# Mutating a minibinder against a bacterial NUDIX hydrolase

Target, a bacterial NUDIX hydrolase: MFDEEKPLRHAIVAVIEDGDEVLIIERAPMDTWPGYWSSVTGSLEPGETQQHAIARECLEEVGLRVKPVRKLWESITRRAHFVLHWWQCELAGPREVKADPSEVSDYRWIKRDKLNDIELTFSDSRWFYREVYPRVRHDLEPEA

Starting binder, 64 residues: MTNREILERFLKENGIDVEEFIQHFQSQFADFFKGMSDEEVINFLAGYIASILKDDDDEDYPAR

Co-folded model of the target and the binder:
Amino acid sequence: MFDEEKPLRHAIVAVIEDGDEVLIIERAPMDTWPGYWSSVTGSLEPGETQQHAIARECLEEVGLRVKPVRKLWESITRRAHFVLHWWQCELAGPREVKADPSEVSDYRWIKRDKLNDIELTFSDSRWFYREVYPRVRHDLEPEA
Amino acid sequence: MTNREILERFLKENGIDVEEFIQHFQSQFADFFKGMSDEEVINFLAGYIASILKDDDDEDYPAR
């Protein structure tokens, strides 16, 4: 538990799936780390559940309705200011992205097995896609 | 420094108990760690923390 008097802030990371494709977005030019690619990410608001934050951020940033399916992982940021809550999410509506250009400058639906080919992404995201996501997908494999 | 020493220092510097951190992951993600020894779990978590500390790509990156 991350409760040793450090006030940790919480954020969600929405791994949005459509079949074997996963949505990744590029951070807008005026954001920190502009041009970096990752899953949709957003801070929890006071009193907000992780599921609500996922629904809100996906609508705000990419205009998508999603269903949070299950929690996949937690990570802590370099300065231990944030706990990131990684969720598997399925589309609950059309897959057409309507990006908020103040937050998202580009987007791609990428094959799951190509996630490790992203050149400019965060080390935390790269670790998750390489070391965690394949093992969780093992647990979630449907009958082929 | 070993990855384990990096993990332990990081957690202590941030007021996080090492055993509570490991137990949290083992309990919350038990299916992920199924079949792994305690040593293997610790090594996995240490590799994770070492990886994020090597790349200076995120002061507070989830806050946009």

The site ran from target strand residues W73 to I76, through the loop around R78, to helical residues including D124, W127 and V132. The binder's three helices covered this surface, while its C-terminal tail reached target F82, L84 and F122.

All structures and effects on binding were computed, not measured. Each mutant was made from, and compared with, the best design so far, called the reference.

## F32L, Y48F and A63V

In the binder, F32 lay against target W73, V132, R135 and V136. Y48 touched target S75 and W127 and hydrogen-bonded to the I76 backbone, while A63 grazed target S43 and F82.

The mutant was predicted to bind more tightly and became the reference. L32 kept the same partners, F48 lost the hydrogen bond but reached target W73, and V63 settled against target A11, G42, S43 and F82. Better nonpolar packing may explain the gain, though no single mutation can be credited.

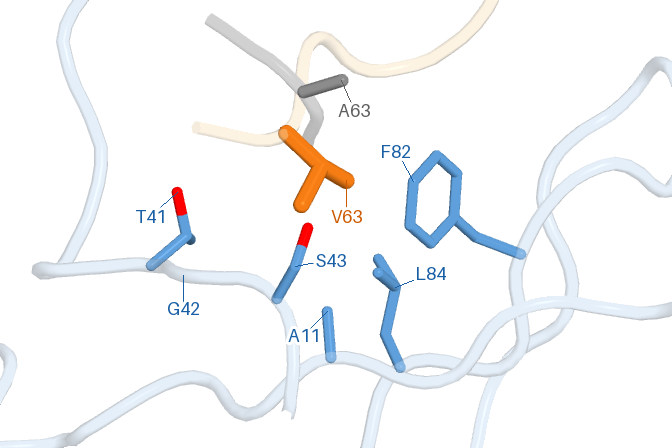
A63V near target A11, G42, S43 and F82, with the old side chain gray, the new one orange and target residues blue. Throughout, dashed lines are the polar contacts of just the one model drawn; the text counts only contacts that most of the models share.

## V63W

Binder V63, in the tail, touched target A11, G42, S43 and F82. Tryptophan left predicted affinity about the same and was not kept. It met target R27 and T41 instead, suggesting that the tail could trade one patch for another.

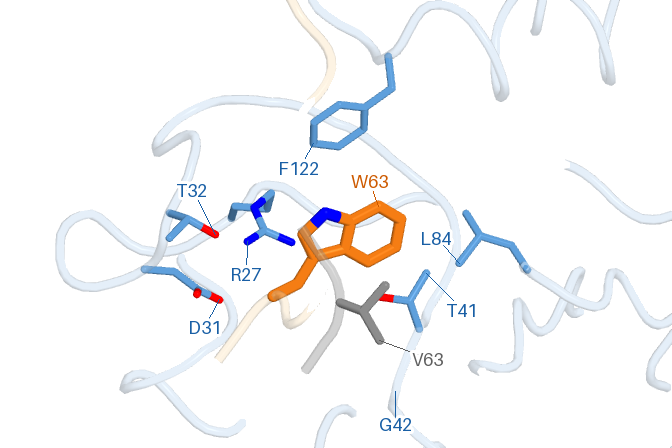
V63W with target R27, T41 and G42.

## D60L

Binder D60 touched target T77 and R79 and hydrogen-bonded to the backbone of R78 and R79. The mutant was predicted to bind about as well, so the reference stood. L60 gave up those bonds and rested on target H81, which perhaps compensated.

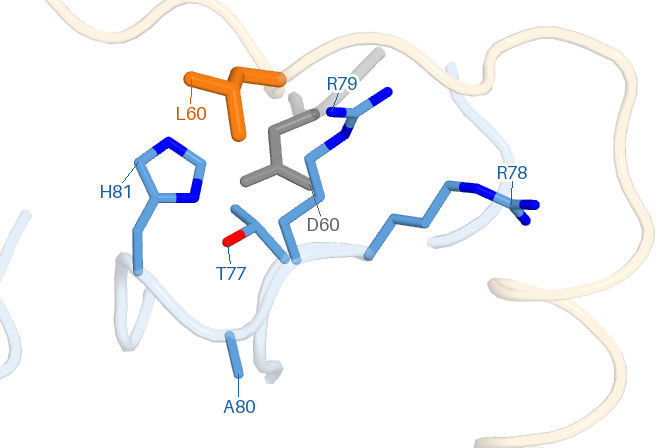
D60L beside target residues T77 to H81.

## L32W, F44N and F48L

Binder L32, F44 and F48 all touched target W73. Among their other target partners, L32 and F44 shared V132, and F44 and F48 shared W127.

The predicted loss was large, and the mutant was dropped. W32 lost target V132, L48 lost S75, and N44 exchanged its packing for a hydrogen bond to R135. The hydrophobic cluster was probably disrupted, but the mutations' shares could not be separated here.

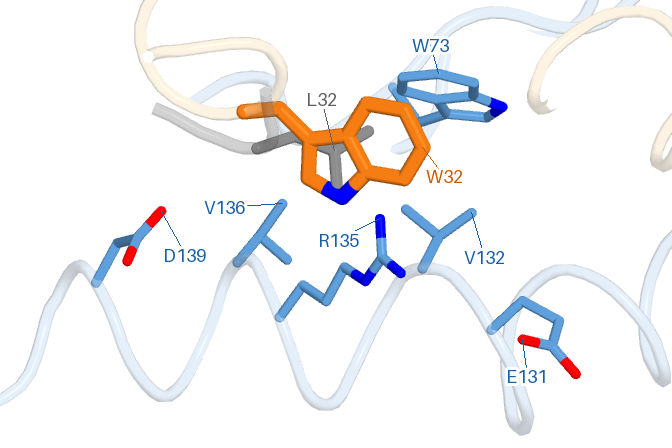
L32W near target W73, V132, R135 and V136.

## N14Y

Binder N14, in the first helix, sat against target A80. Tyrosine made a poorer predicted binder and was rejected. It hydrogen-bonded to the target R78 backbone, but binder F10 and I52 both lost target I76, so the ring may have displaced useful packing.

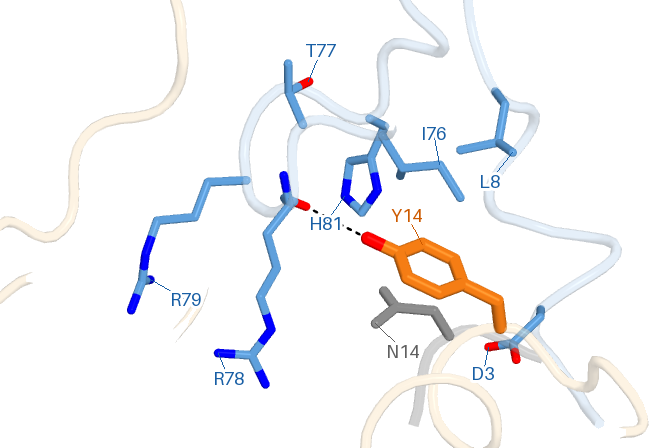
N14Y near target I76, R78 and R79.

## F48L

Binder F48, in the third helix, touched target W73, S75 and W127. With leucine as the only change, predicted affinity was lower, and F48 stayed. L48 no longer reached target S75, and binder F44 lost target W127. A broad aromatic ring probably filled the space by these tryptophans better.

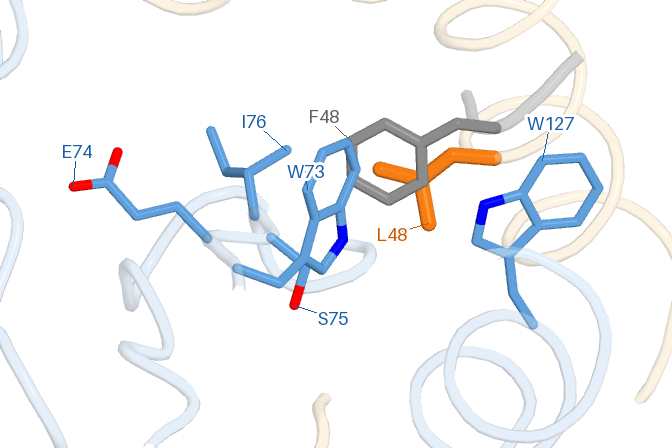
F48L with target W73, S75 and W127.

## E20F

Binder E20, in the second helix, leaned on target M1. The mutant was predicted to bind more weakly and was set aside. F20 found no lasting partner, and binder F21, H24 and F25 all lost target F2, suggesting that the target's N-terminus had become less well seated.

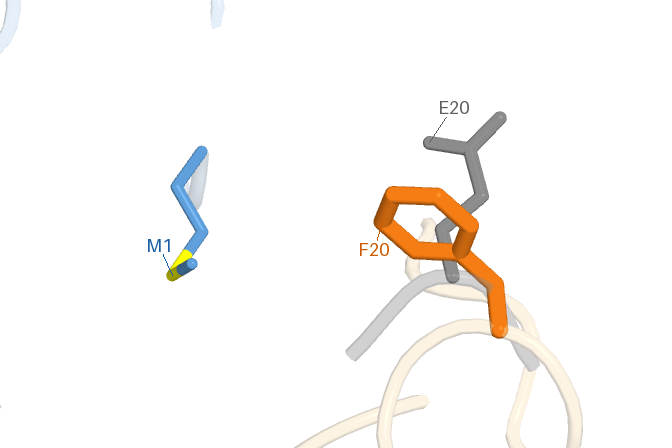
E20F next to target M1.

## D60E

Binder D60 still held the target loop through T77, R79 and the backbone of R78 and R79. Glutamate gave a predicted gain and entered the reference. E60 kept the backbone hydrogen bonds and added one to target T77. Its extra length may have suited the loop in this design.

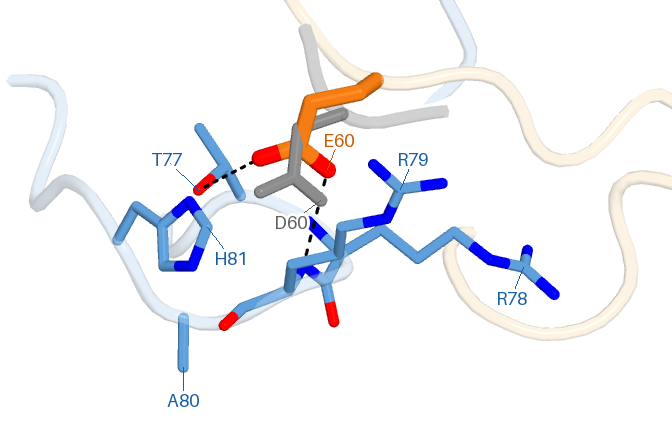
D60E with target T77, R78 and R79.

## F29N

Binder F29, in the second helix, lay along target L72, W73 and E74. The mutant was a better predicted binder and became the reference. N29 left target L72, stayed against W73 and E74, and hydrogen-bonded to the E74 backbone. A small, neutral amide likely suited the strand's exposed backbone better than a ring did.

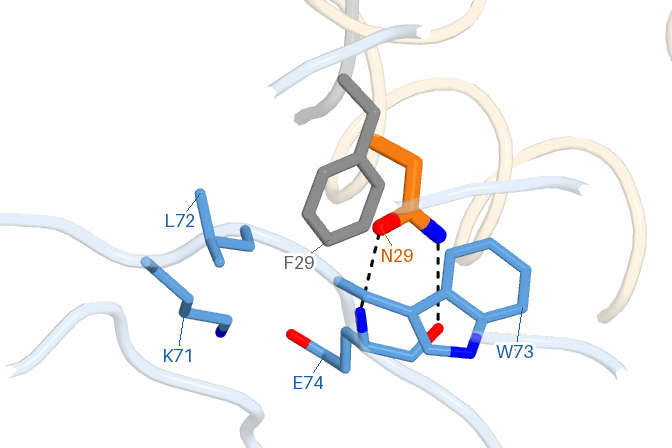
F29N along target residues K71 to E74.

## N29K

Binder N29 touched target W73 and E74 and bonded to the E74 backbone. With lysine, predicted affinity was far lower, so N29 stayed. K29 made no stable contact, binder F25 lost target S75 and I76, and binder Q28 lost target E74. The long, charged side chain seemed not to fit against the strand, despite the nearby glutamate.

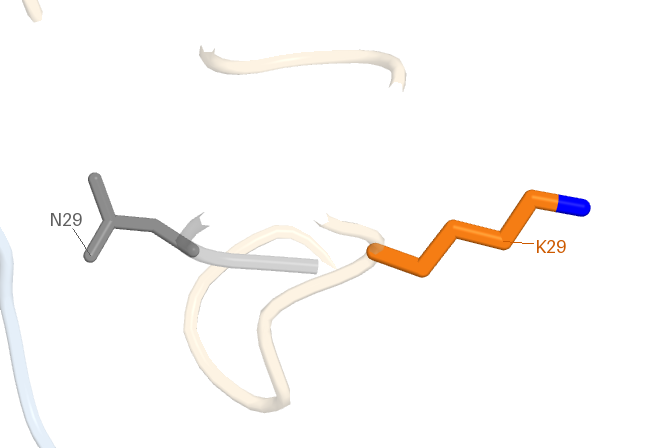
N29K, with the old binder laid onto the new pose and no target residue close enough to draw.

## E60D

Binder E60 hydrogen-bonded to target T77 and touched R79. Returning to aspartate made no clear difference to predicted binding, and E60 was retained. D60 bonded to target T77, H81 and the loop backbone. Since aspartate also reached T77 here, the contacts did not explain glutamate's earlier advantage.

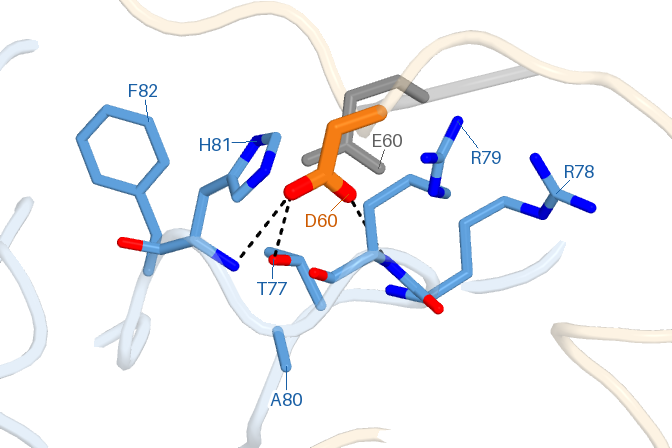
E60D with target T77, R78, R79 and H81.

## I52V

Binder I52, late in the third helix, touched target R78, S123 and D124. Valine caused a large predicted loss and was discarded. V52 kept target R78 and D124 and gained a backbone hydrogen bond to R78, but lost S123. Isoleucine's extra carbon may have filled a tight space, although the contacts changed little for so large an effect.

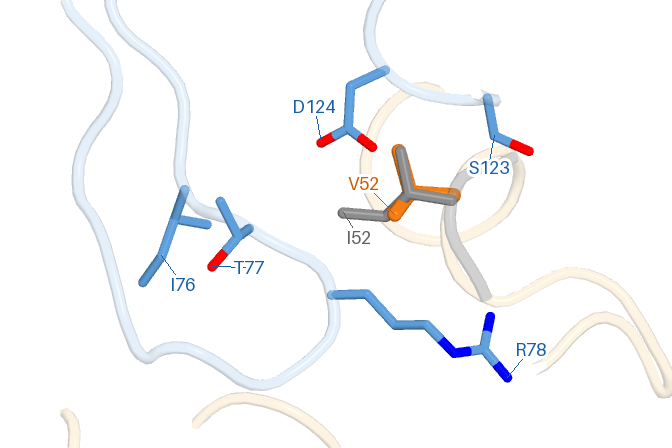
I52V with target R78, S123 and D124.

## L32I, E59Q and Y61R

Binder L32 sat by target W73, V132, R135 and V136. Binder E59 touched target W33 and F122 and hydrogen-bonded to S123, close to the like-charged D124. Binder Y61 nestled among target V13, T41, L84, W86, F122 and D124.

This mutant was a much poorer predicted binder and was not kept. I32 held the same partners, while Q59 shifted to target T32 and W33. R61 formed a salt bridge with target D124 but lost V13, T41 and W86. Putting a charge into this largely hydrophobic pocket was a plausible cause, though never tested alone.

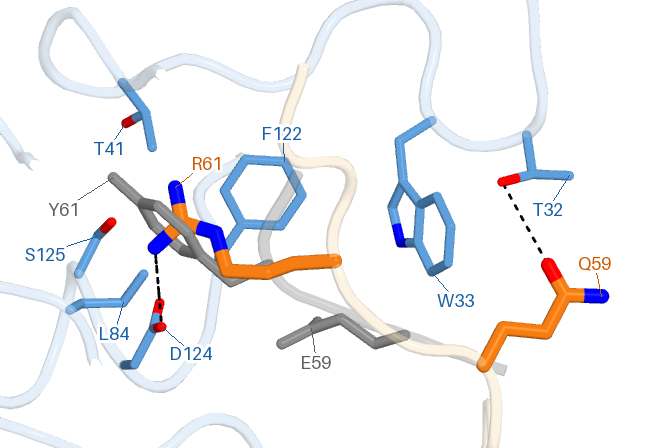
Y61R and E59Q near target T32, W33, L84, F122 and D124.

## E59D

Binder E59 touched target W33 and F122 and bonded to S123. Predicted affinity was essentially unchanged with aspartate, and the reference stood. D59 kept only target W33. Either the S123 bonds mattered little, or moving the charge away from target D124 offset their loss.

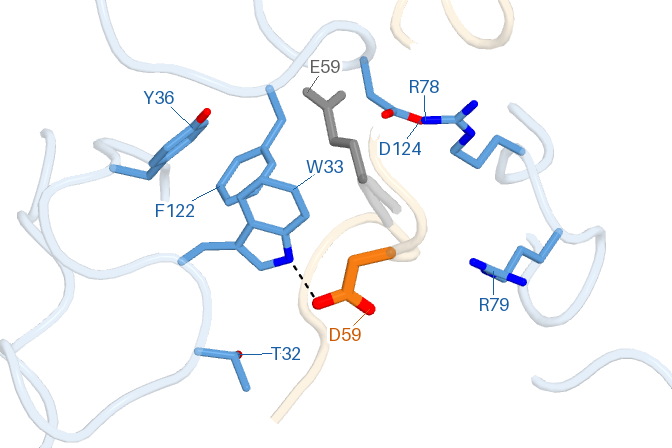
E59D near target W33, F122 and D124.

## N29D

Binder N29 lay against target W73 and E74, bonded to the latter's backbone. The aspartate mutant was predicted to bind more weakly and was rejected. D29 kept those contacts, so the hydrogen bond alone was evidently not enough. A negative charge beside target E74 was the likely cost.

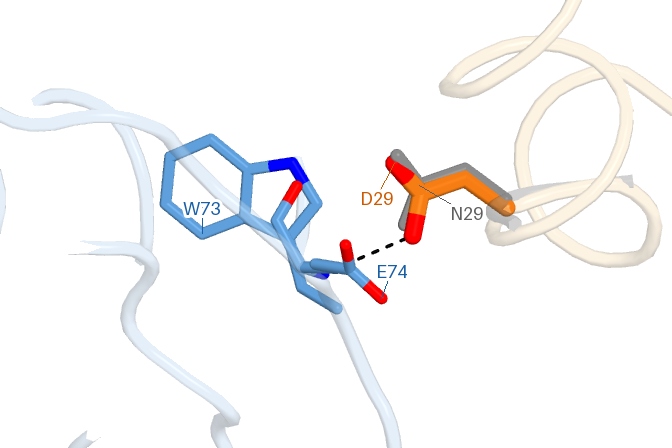
N29D with target W73 and E74.

## N29I, L32V and F33L

Binder N29 held the target strand at W73 and E74, L32 bridged target W73 to V132, R135 and V136, and F33 only brushed target W73.

Predicted affinity fell sharply, and none of the mutations was kept. I29 lacked the backbone hydrogen bond, V32 fell short of target R135 and V136, and L33 had no consistent partner. Both the lost bond and the thinner packing may have contributed.

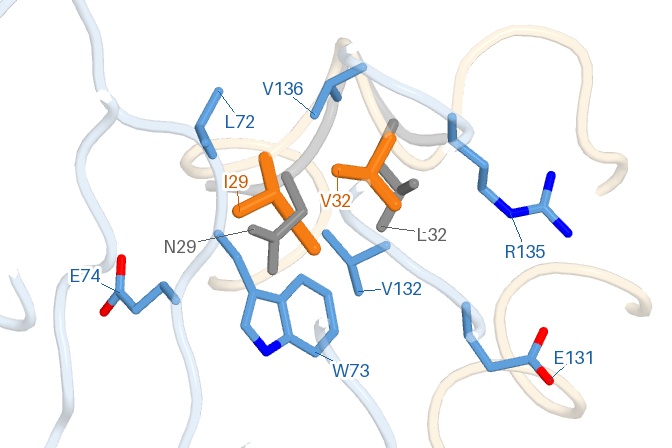
L32V and N29I near target W73, E74, V132, R135 and V136.

## D58M

Binder D58, in the tail, made only glancing contact with target W33, R78 and R79. Methionine gave neither a predicted gain nor a loss and was not adopted. M58 bonded to target R79 through its own backbone, suggesting that the side chain mattered little.

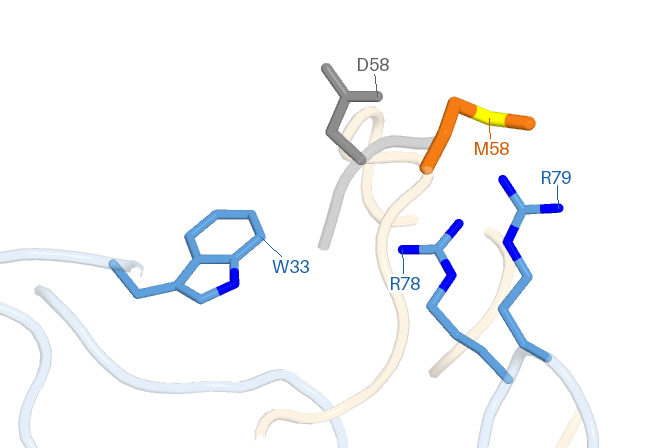
D58M near target W33, R78 and R79.

## The final design and what the target favors

The best design carried F29N, F32L, Y48F, D60E and A63V. It was predicted to bind far more tightly than the starting binder, with a confidently modelled interface.

Final binder: MTNREILERFLKENGIDVEEFIQHFQSQNADLFKGMSDEEVINFLAGFIASILKDDDDEEYPVR

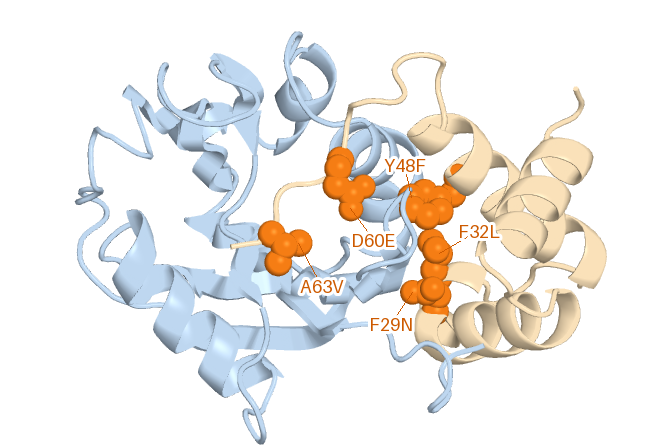
The final complex, with the target pale blue, the binder pale orange and side chains that differ from the start as orange spheres.

The predictions favor a hydrophobic cluster around target W73, W127 and V132, supplied by binder L32, F44 and F48. The evidence is clearest for an aromatic ring at position 48. Binder position 29 favors a small, neutral side chain that can bond to the target E74 backbone, and position 52 favors isoleucine over valine beside target R78 and S123.

In the binder's tail, the predictions support keeping aromatic Y61 in the pocket by target L84, W86 and F122, although it was only changed alongside other residues. Positions 58, 59, 60 and 63 appear more tolerant, with a context-dependent preference for glutamate at 60.

The predictions argue against either charge at binder position 29, smaller side chains at 48 or 52, and aromatic replacements for N14 or E20. New hydrogen bonds or salt bridges did not rescue mutants that lost packing in the hydrophobic cluster or the tyrosine pocket.